# Designing an antibody against a Ktedonobacter MarR regulator

The target is a MarR family transcriptional regulator from Ktedonobacter.

Target sequence: MTNRQQEILEALRSKRNWTTSTFAKHLGISVAAVSKMFSRLEGQGKIQRIIDPHDRRARVIRVIQE

Starting antibody Fv, numbered sequentially along each chain: VH: QVQLVQSGAEVKKPGASVKVSCKASGYTFTHSVMNWVRQATGQGLEWMGGMVIIVDVKGYAQKFQGRVTMTTNTAISTAYMELSSLRSEDTAVYYCVRKPLRLFSKSDSDWFAPWGQGTLVTVSS VL: QSVLTQPPSASGTPGQRVTISCSGSSSNIGSYDVSWYQQLPGTAPKLLIYSNNKRPSGVPDRFSGSKSGTSASLAIGGLQSEDEADYYCAALDDNETLATVFGGGTRLTVL

This is the structural model for those sequences.
């Protein structure tokens, strides 16, 4: 686990309702790039995509505690 | 001062590989996307691929998929682009180009710059 | 074929205002900011406009950019002989990871 990934995880913790689209705008990169980033982090057990309890059509990011 | 300095020109035979280096200075290397763009003589700019360095996320243009590999050595702030199975139509100037990640930009100067000086790769039979 | 469509050439006389168009789609210009690059003969491209309409330090204010829908435009007011160059628009694109798509370039001639 590299020190550089911690800065991305800290950014994800800064809000409760990041989506692929909103985080792409925050970083200034494409939605496809963030989707791949989230899939990689999820495969590493660092984040989880969950259904937003307030909007069942939306998925939000949860950073997993270690 | 933000600067990208590329390795020198190369002459290659068809079927060989080339690896171009791009050393960055004046900014935090991991806080950017590094792109590679080439330009054949008298032609336009062609995006080859890019890398979000902080999370090691890569994307390659479909045209180069399977022939291009982009890597970094973060300890020396250097990016590399390797193109294999070279053909005469790969003769071009190859540029590295930085784009800061907006998250780490503290001003409205979030911009696709600088460009490296370019590396001429000539593929001759 | 370039993904973004630019006219292949443009021309003007010193002092005129010229515009260069850039046409894309919802997957690129419609979703992402546009940047413009100037390339003088024999040199690397140089950033001219970023975030649709912003100039980096050192770019004269006679260069301006705009975006509407899936199209963008570069305007050069007070045209000077040193503006003779190739101009490229660029934007991110959703079709590939990290893709940056370029226009085919516009060669500007100052008459």

All the structures and binding outcomes here come from prediction, and none has been measured.

## CDR-H2 and the target's M37

The first variant, heavy-chain V55L, is expected to be a weaker binder than the starting design. V55, in CDR-H2, rests against target I8 and M37 while its backbone hydrogen-bonds to target R40. With leucine, the complex cannot be modelled with confidence, so there are no new contacts to compare. The longer side chain may simply not fit. Valine stays.

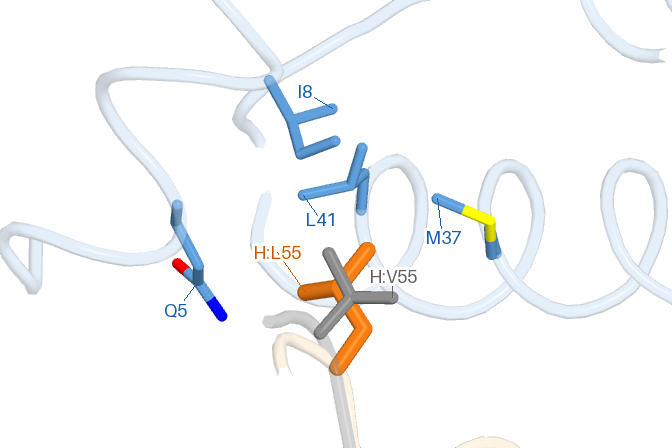
Heavy-chain V55L with target Q5, I8, M37 and L41, with the old side chain in gray, the new one in orange and the target's residues in blue. These views use one predicted model apiece and draw its polar contacts as dashes; a bond that most other predictions lack is treated as absent in the text.

Heavy-chain V52L, in the same loop, is predicted to stabilize the complex. Valine and leucine both only graze target I29 and M37, so direct contacts do not explain the gain. Nearby, heavy-chain F104 picks up target I8, while heavy-chain V55 loses I8 and V57 loses M37, hinting that the loops settle a little differently. This variant becomes the current lead.

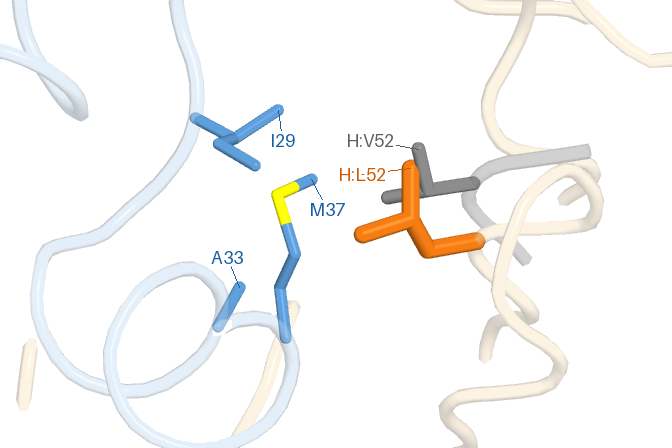
Heavy-chain V52L with target I29, A33 and M37.

## CDR-H1 and the N-terminal helix

With heavy-chain T30W, the design is expected to be a much stronger binder. Threonine at this CDR-H1 position lies against target R4. Tryptophan keeps that contact and adds a hydrogen bond to target E7. It plausibly suits this helix because it offers both a broad face for an arginine to lie on and a ring NH for a carboxylate.

Elsewhere in the heavy chain, H31 now presses against target E7, L52 reaches target I29 and the I53 backbone bonds to target R4. Heavy-chain D56 gives up its salt bridge to target R40, and F104 leaves target I8. The current lead now carries T30W/V52L.

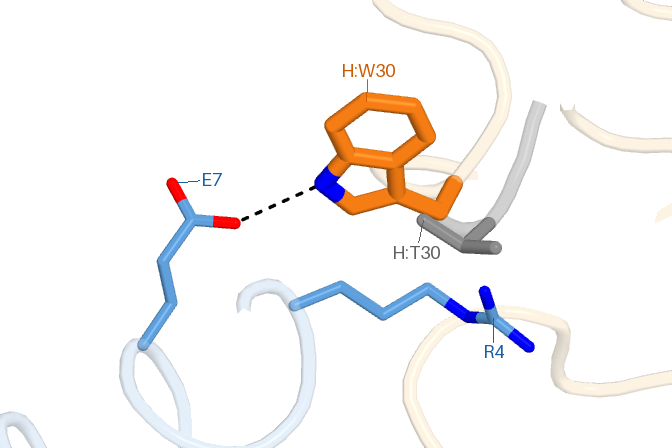
Heavy-chain T30W with target R4 and E7.

## CDR-L3 near the target's A32

Light-chain E96P is predicted to leave the stability of the complex about where it was. The glutamate, in CDR-L3, only brushes target A32, and proline makes no lasting contact. Removing a charge and stiffening the backbone seem to matter little at this edge, and the edit is not kept.

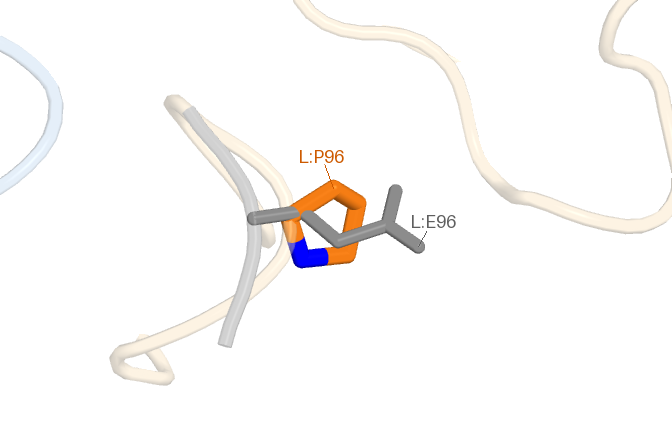
Light-chain E96P, with no target residue near enough to draw.

## CDR-H2 against R4 and I8

The paired heavy-chain edits I53V/I54A are predicted to destabilize the complex. Position 53 bonds to target R4 through its backbone, which valine does too. I54 spans target R4 and I8, whereas alanine reaches only I8, and heavy-chain L52 also loses target I29. Reduced nonpolar coverage of the helix is a reasonable explanation, though the two edits cannot be separated. Both isoleucines stay.

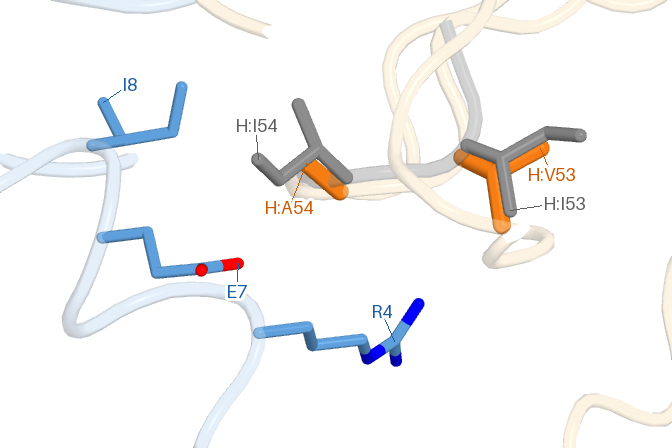
Heavy-chain I53V/I54A with target R4, E7 and I8.

## Around the target's G28–S30 loop

A weaker binder is expected from light-chain Y32N. This CDR-L1 tyrosine leans on target S30 and hydrogen-bonds to the backbone of target V31. Asparagine can form hydrogen bonds too, but it is probably too short here, and it makes no consistent contact. New bonds from the backbones of light-chain E96 and L98 to target S30 do not make up the difference, so tyrosine is retained.

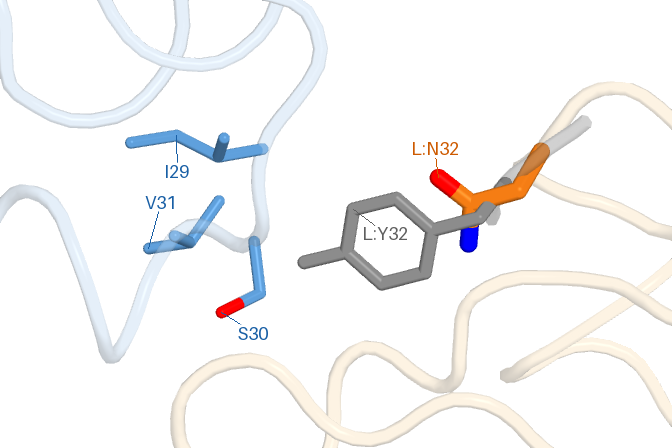
Light-chain Y32N with target I29, S30 and V31.

Combining heavy-chain L101Y with light-chain D94N is predicted to destabilize the complex severely. L101, in CDR-H3, skims target L27 and I29, and tyrosine sits more firmly against L27. D94, in CDR-L3, is at the fringe of target V31 and A32, and asparagine holds on to neither.

Heavy-chain L103 and F104 gain contacts, but heavy-chain H31 loses its packing against target E7, D56 a salt bridge to target R4, and K58 its backbone bond to target K36. The bulky ring may be nudging the interface out of place, although this variant cannot assign blame to either edit. The pair is set aside.

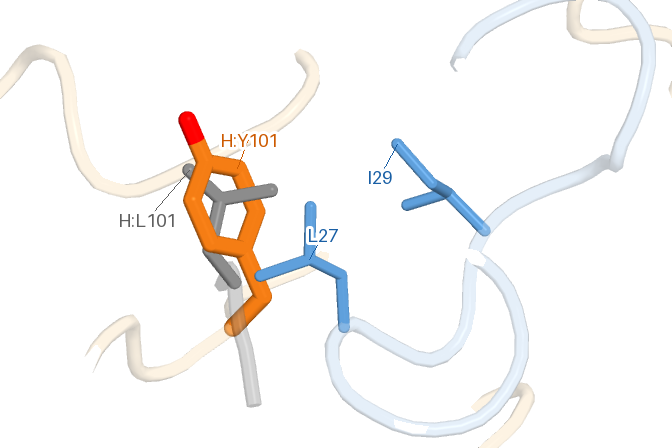
Heavy-chain L101Y with target L27 and I29.

## The CDR-L3 rim

Light-chain E96G is expected to bind about as well as the current lead. Glutamate's faint contact with target A32 becomes an equally faint one with S30 and A32. Rigid proline and flexible glycine both pass here, suggesting that the interface asks little of this position. E96 remains.

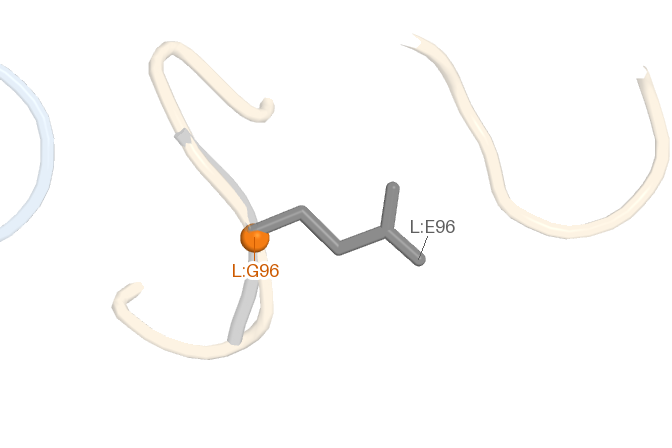
Light-chain E96G, with no target residue within drawing range.

Next door, light-chain T97H makes no appreciable difference to predicted stability. Threonine touches target K36, and the larger histidine extends to A32 as well, while the heavy-chain K58 backbone loses its bond to K36. The gain and loss may cancel, or both may be minor. The edit is not carried forward.

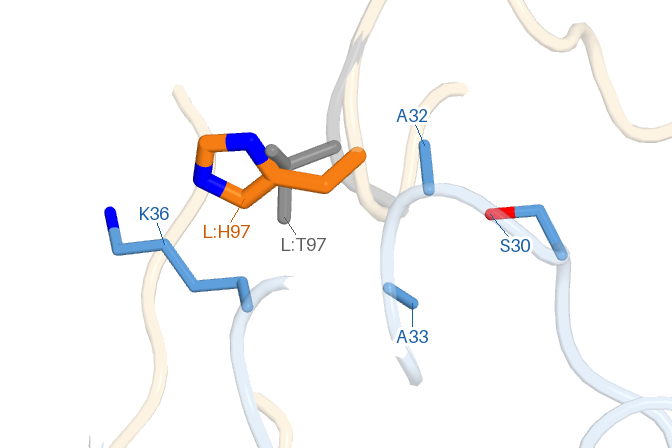
Light-chain T97H with target S30, A32, A33 and K36.

## CDR-H2 between I29 and M37

Heavy-chain L52I is expected to give a weaker binder. Leucine contacts target I29 in the current lead, while isoleucine meets M37 instead. The heavy-chain I53 backbone loses its bond to target R4, and heavy-chain D56 trades its salt bridge with R4 for one with target R40.

Isoleucine and valine both branch right next to the backbone, and both fare worse than leucine. That points to side-chain shape, perhaps through the way it positions CDR-H2. Leucine stays.

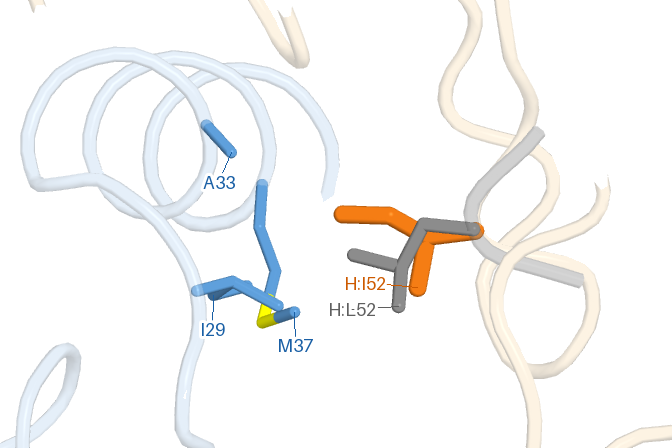
Heavy-chain L52I with target I29, A33 and M37.

## CDR-H3 and the K25–G28 stretch

For heavy-chain A113Q, the predicted stability of the complex is essentially unchanged. This position is near the base of CDR-H3, and neither alanine nor glutamine engages the target in a sustained way. A longer polar side chain apparently finds no partner, and the current lead keeps alanine.

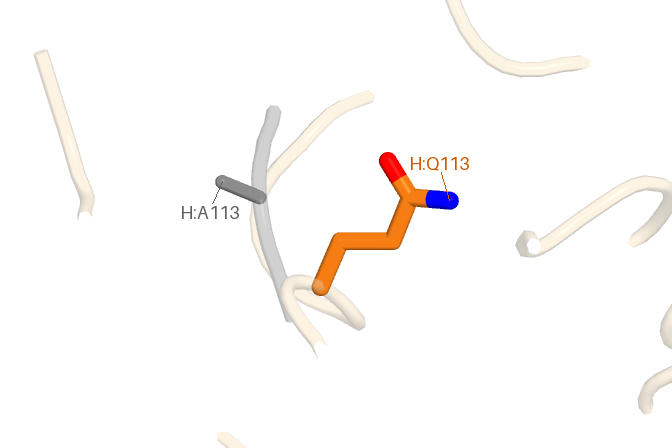
Heavy-chain A113Q, with no target residue close enough to show.

Heavy-chain R102Y is also expected to be neither a stronger nor a weaker binder. Arginine lies along target L27 and G28, makes a backbone-to-backbone hydrogen bond with L27, and uses its side chain to bond to the backbone of target K25. Tyrosine preserves everything except the K25 bond. A large side chain covering this turn therefore seems to matter more than the positive charge. R102 is kept.

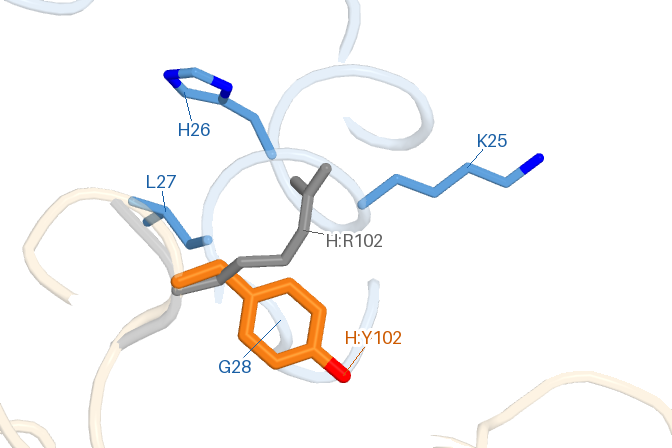
Heavy-chain R102Y with target K25, H26, L27 and G28.

Heavy-chain R102N/F104V is predicted to destabilize the complex. Asparagine gives up arginine's contacts with target K25, L27 and G28, making only a backbone bond to H26. Valine no longer reaches target E7, where the phenylalanine ring rested. Heavy-chain L103 exchanges target H26 for I8, and the links from heavy-chain D56 to target R4 and K58 to target K36 disappear. The smaller side chains probably leave too much surface uncovered, though the share of each is unknown. Neither is adopted.

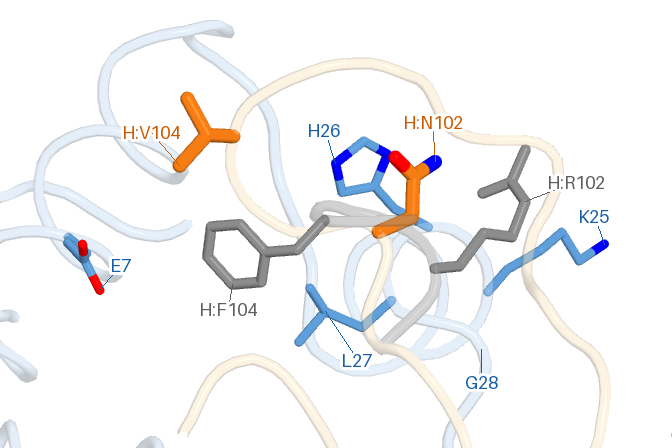
Heavy-chain R102N/F104V with target E7, K25, H26, L27 and G28.

## CDR-L3 against I29

The light-chain L92T variant is expected to be a weaker binder. Leucine makes a hydrophobic contact with target I29, while the shorter, more polar threonine touches S30 instead. The light-chain L98 backbone gains a bond to target S30, and heavy-chain K58 loses its bond to target K36. The likely cost is leaving I29 with less nonpolar cover, so L92 stays.

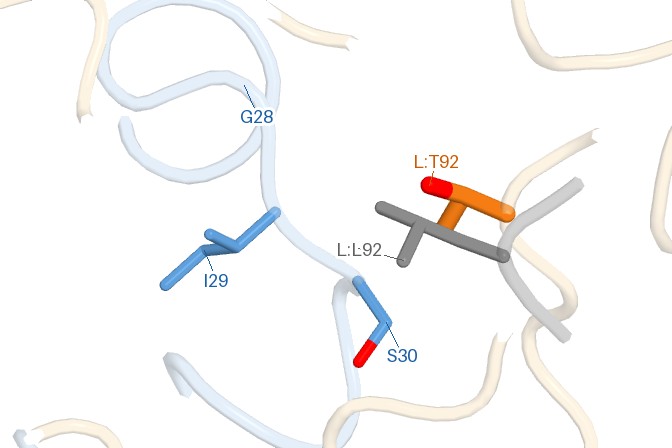
Light-chain L92T with target G28, I29 and S30.

## Position 54 and the N-terminal helix

Heavy-chain I54Y is predicted to destabilize the complex sharply. Isoleucine nestles against target R4 and I8, but with tyrosine no reliable binding arrangement emerges. A long, rigid ring may be more than this space can hold. The edit is dropped.

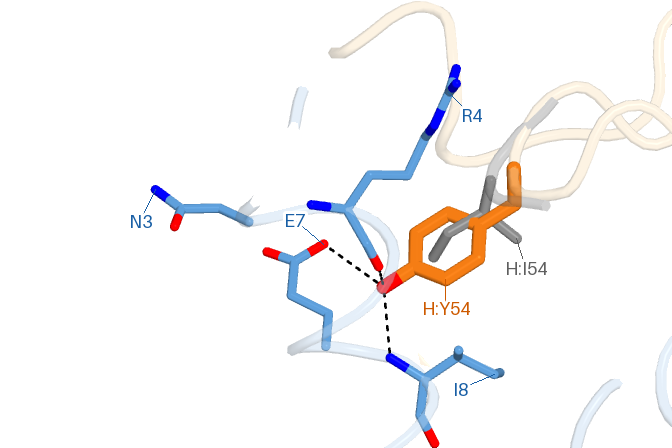
Heavy-chain I54Y with target N3, R4, E7 and I8.

Pairing heavy-chain I54Y with light-chain D93Q is likewise expected to produce a much weaker binder. Here the antibody docks in a different position. Tyrosine bonds to target R4 through its backbone, but its side chain lies against I8 and L27 in place of R4 and I8. In CDR-L3, glutamine loses the aspartate's marginal contact with target S30.

Heavy-chain W30 and V55 find new contacts, while heavy-chain I53 and D56 let go of target R4 and K58 of target K36. Since I54Y alone already carries a large predicted penalty, it is the likelier cause. The current lead is unchanged.

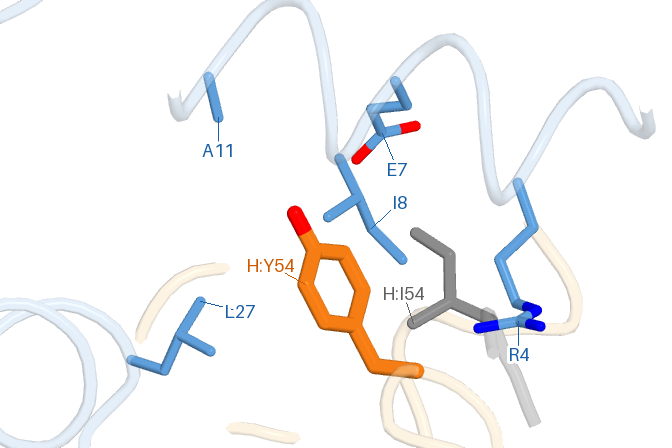
Heavy-chain I54Y with target R4, E7, I8, A11 and L27.

A much weaker binder is also expected from heavy-chain I54F/F104Y. Phenylalanine at 54 keeps target R4 and I8 and adds E7, while tyrosine at 104 retains only a trace of the old contact with E7. Heavy-chain L103 gains a backbone bond with target H26, but H31 loses its packing against target E7 and R102 its bond to target K25. The ring at 54 may crowd its neighbours away from E7, which would fit the tyrosine variants, but F104Y could contribute too. Both edits are left behind.

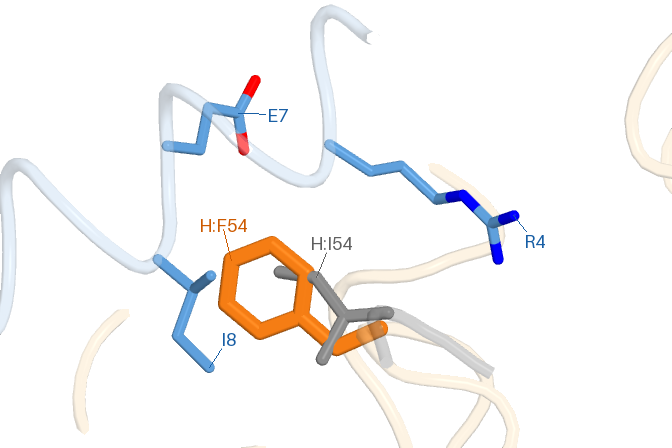
Heavy-chain I54F with target R4, E7 and I8.

## The V31–R40 helix

Heavy-chain V57M together with light-chain D94N is predicted to stabilize the complex. V57, in CDR-H2, reaches only target K36 in the current lead. The longer, flexible methionine stretches along the helix over A33, K36, M37 and R40, where it can meet both nonpolar side chains and the carbon stems of charged ones.

Asparagine at 94 turns a glancing approach into hydrogen bonds with the backbones of target V31 and A32, and it rests against A32. Heavy-chain L103 also gains a backbone bond with target H26, while L52 loses target I29. Neither edit is tested alone, and N94 made no such bonds alongside L101Y, so the credit belongs to the pair. Both are carried forward.

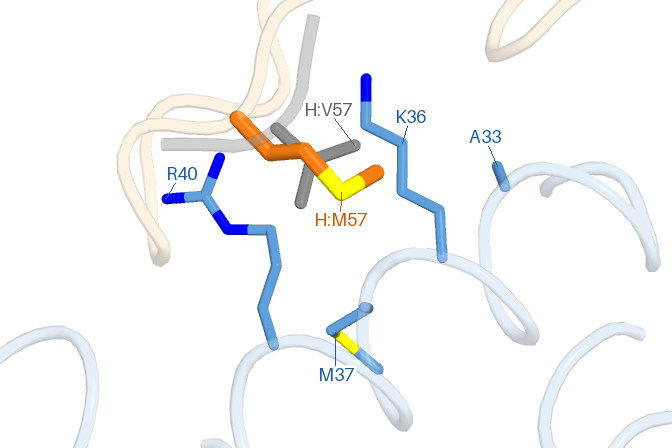
Heavy-chain V57M with target A33, K36, M37 and R40.

## The whole interface

That last variant is the best design overall, carrying heavy-chain T30W/V52L/V57M and light-chain D94N. It is expected to be a much stronger binder than the starting antibody, and its interface is modelled with confidence.

Final sequence: VH: QVQLVQSGAEVKKPGASVKVSCKASGYTFWHSVMNWVRQATGQGLEWMGGMLIIVDMKGYAQKFQGRVTMTTNTAISTAYMELSSLRSEDTAVYYCVRKPLRLFSKSDSDWFAPWGQGTLVTVSS VL: QSVLTQPPSASGTPGQRVTISCSGSSSNIGSYDVSWYQQLPGTAPKLLIYSNNKRPSGVPDRFSGSKSGTSASLAIGGLQSEDEADYYCAALDNNETLATVFGGGTRLTVL

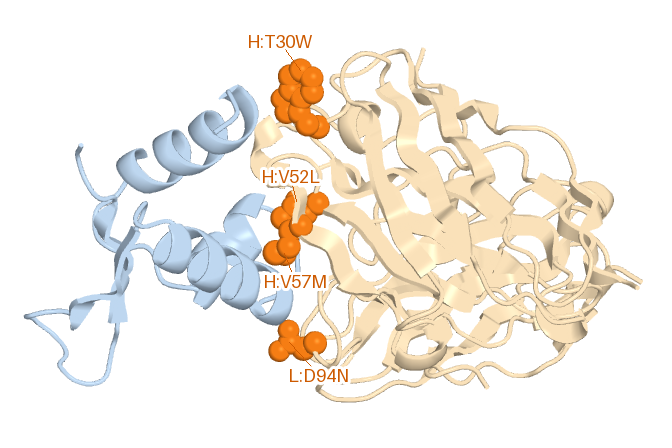
The final complex, with the target in pale blue, the binder in pale orange and side chains that differ from the start as orange spheres.

On the target's N-terminal helix, the predictions favor tryptophan at heavy-chain 30, covering target R4 and hydrogen-bonding to E7, supported by heavy-chain H31 and F104. In CDR-H2 they favor closely fitted aliphatic side chains: leucine at 52, isoleucine at 54 against target R4 and I8, and valine at 55 against target I8 and M37.

Around target K25–S30, they favor a large residue at heavy-chain 102, either arginine or tyrosine, with heavy-chain L103 against target A11, H26 and L27. Light-chain 92 does best as a leucine covering target I29, and light-chain 32 as a tyrosine long enough to reach the target V31 backbone. Along the V31–R40 helix, the preferred pairing is methionine at heavy-chain 57 with asparagine at light-chain 94.

The predictions argue against aromatic rings at heavy-chain 54, leucine at 55, and valine or isoleucine at 52. They also disfavor short polar residues at light-chain 32 and 92, the shrinking pairs at heavy-chain 53/54 and 102/104, and heavy-chain L101Y in the one combination tried. Light-chain 96 and 97 and heavy-chain 113 tolerate the edits tested, but offer no predicted gain.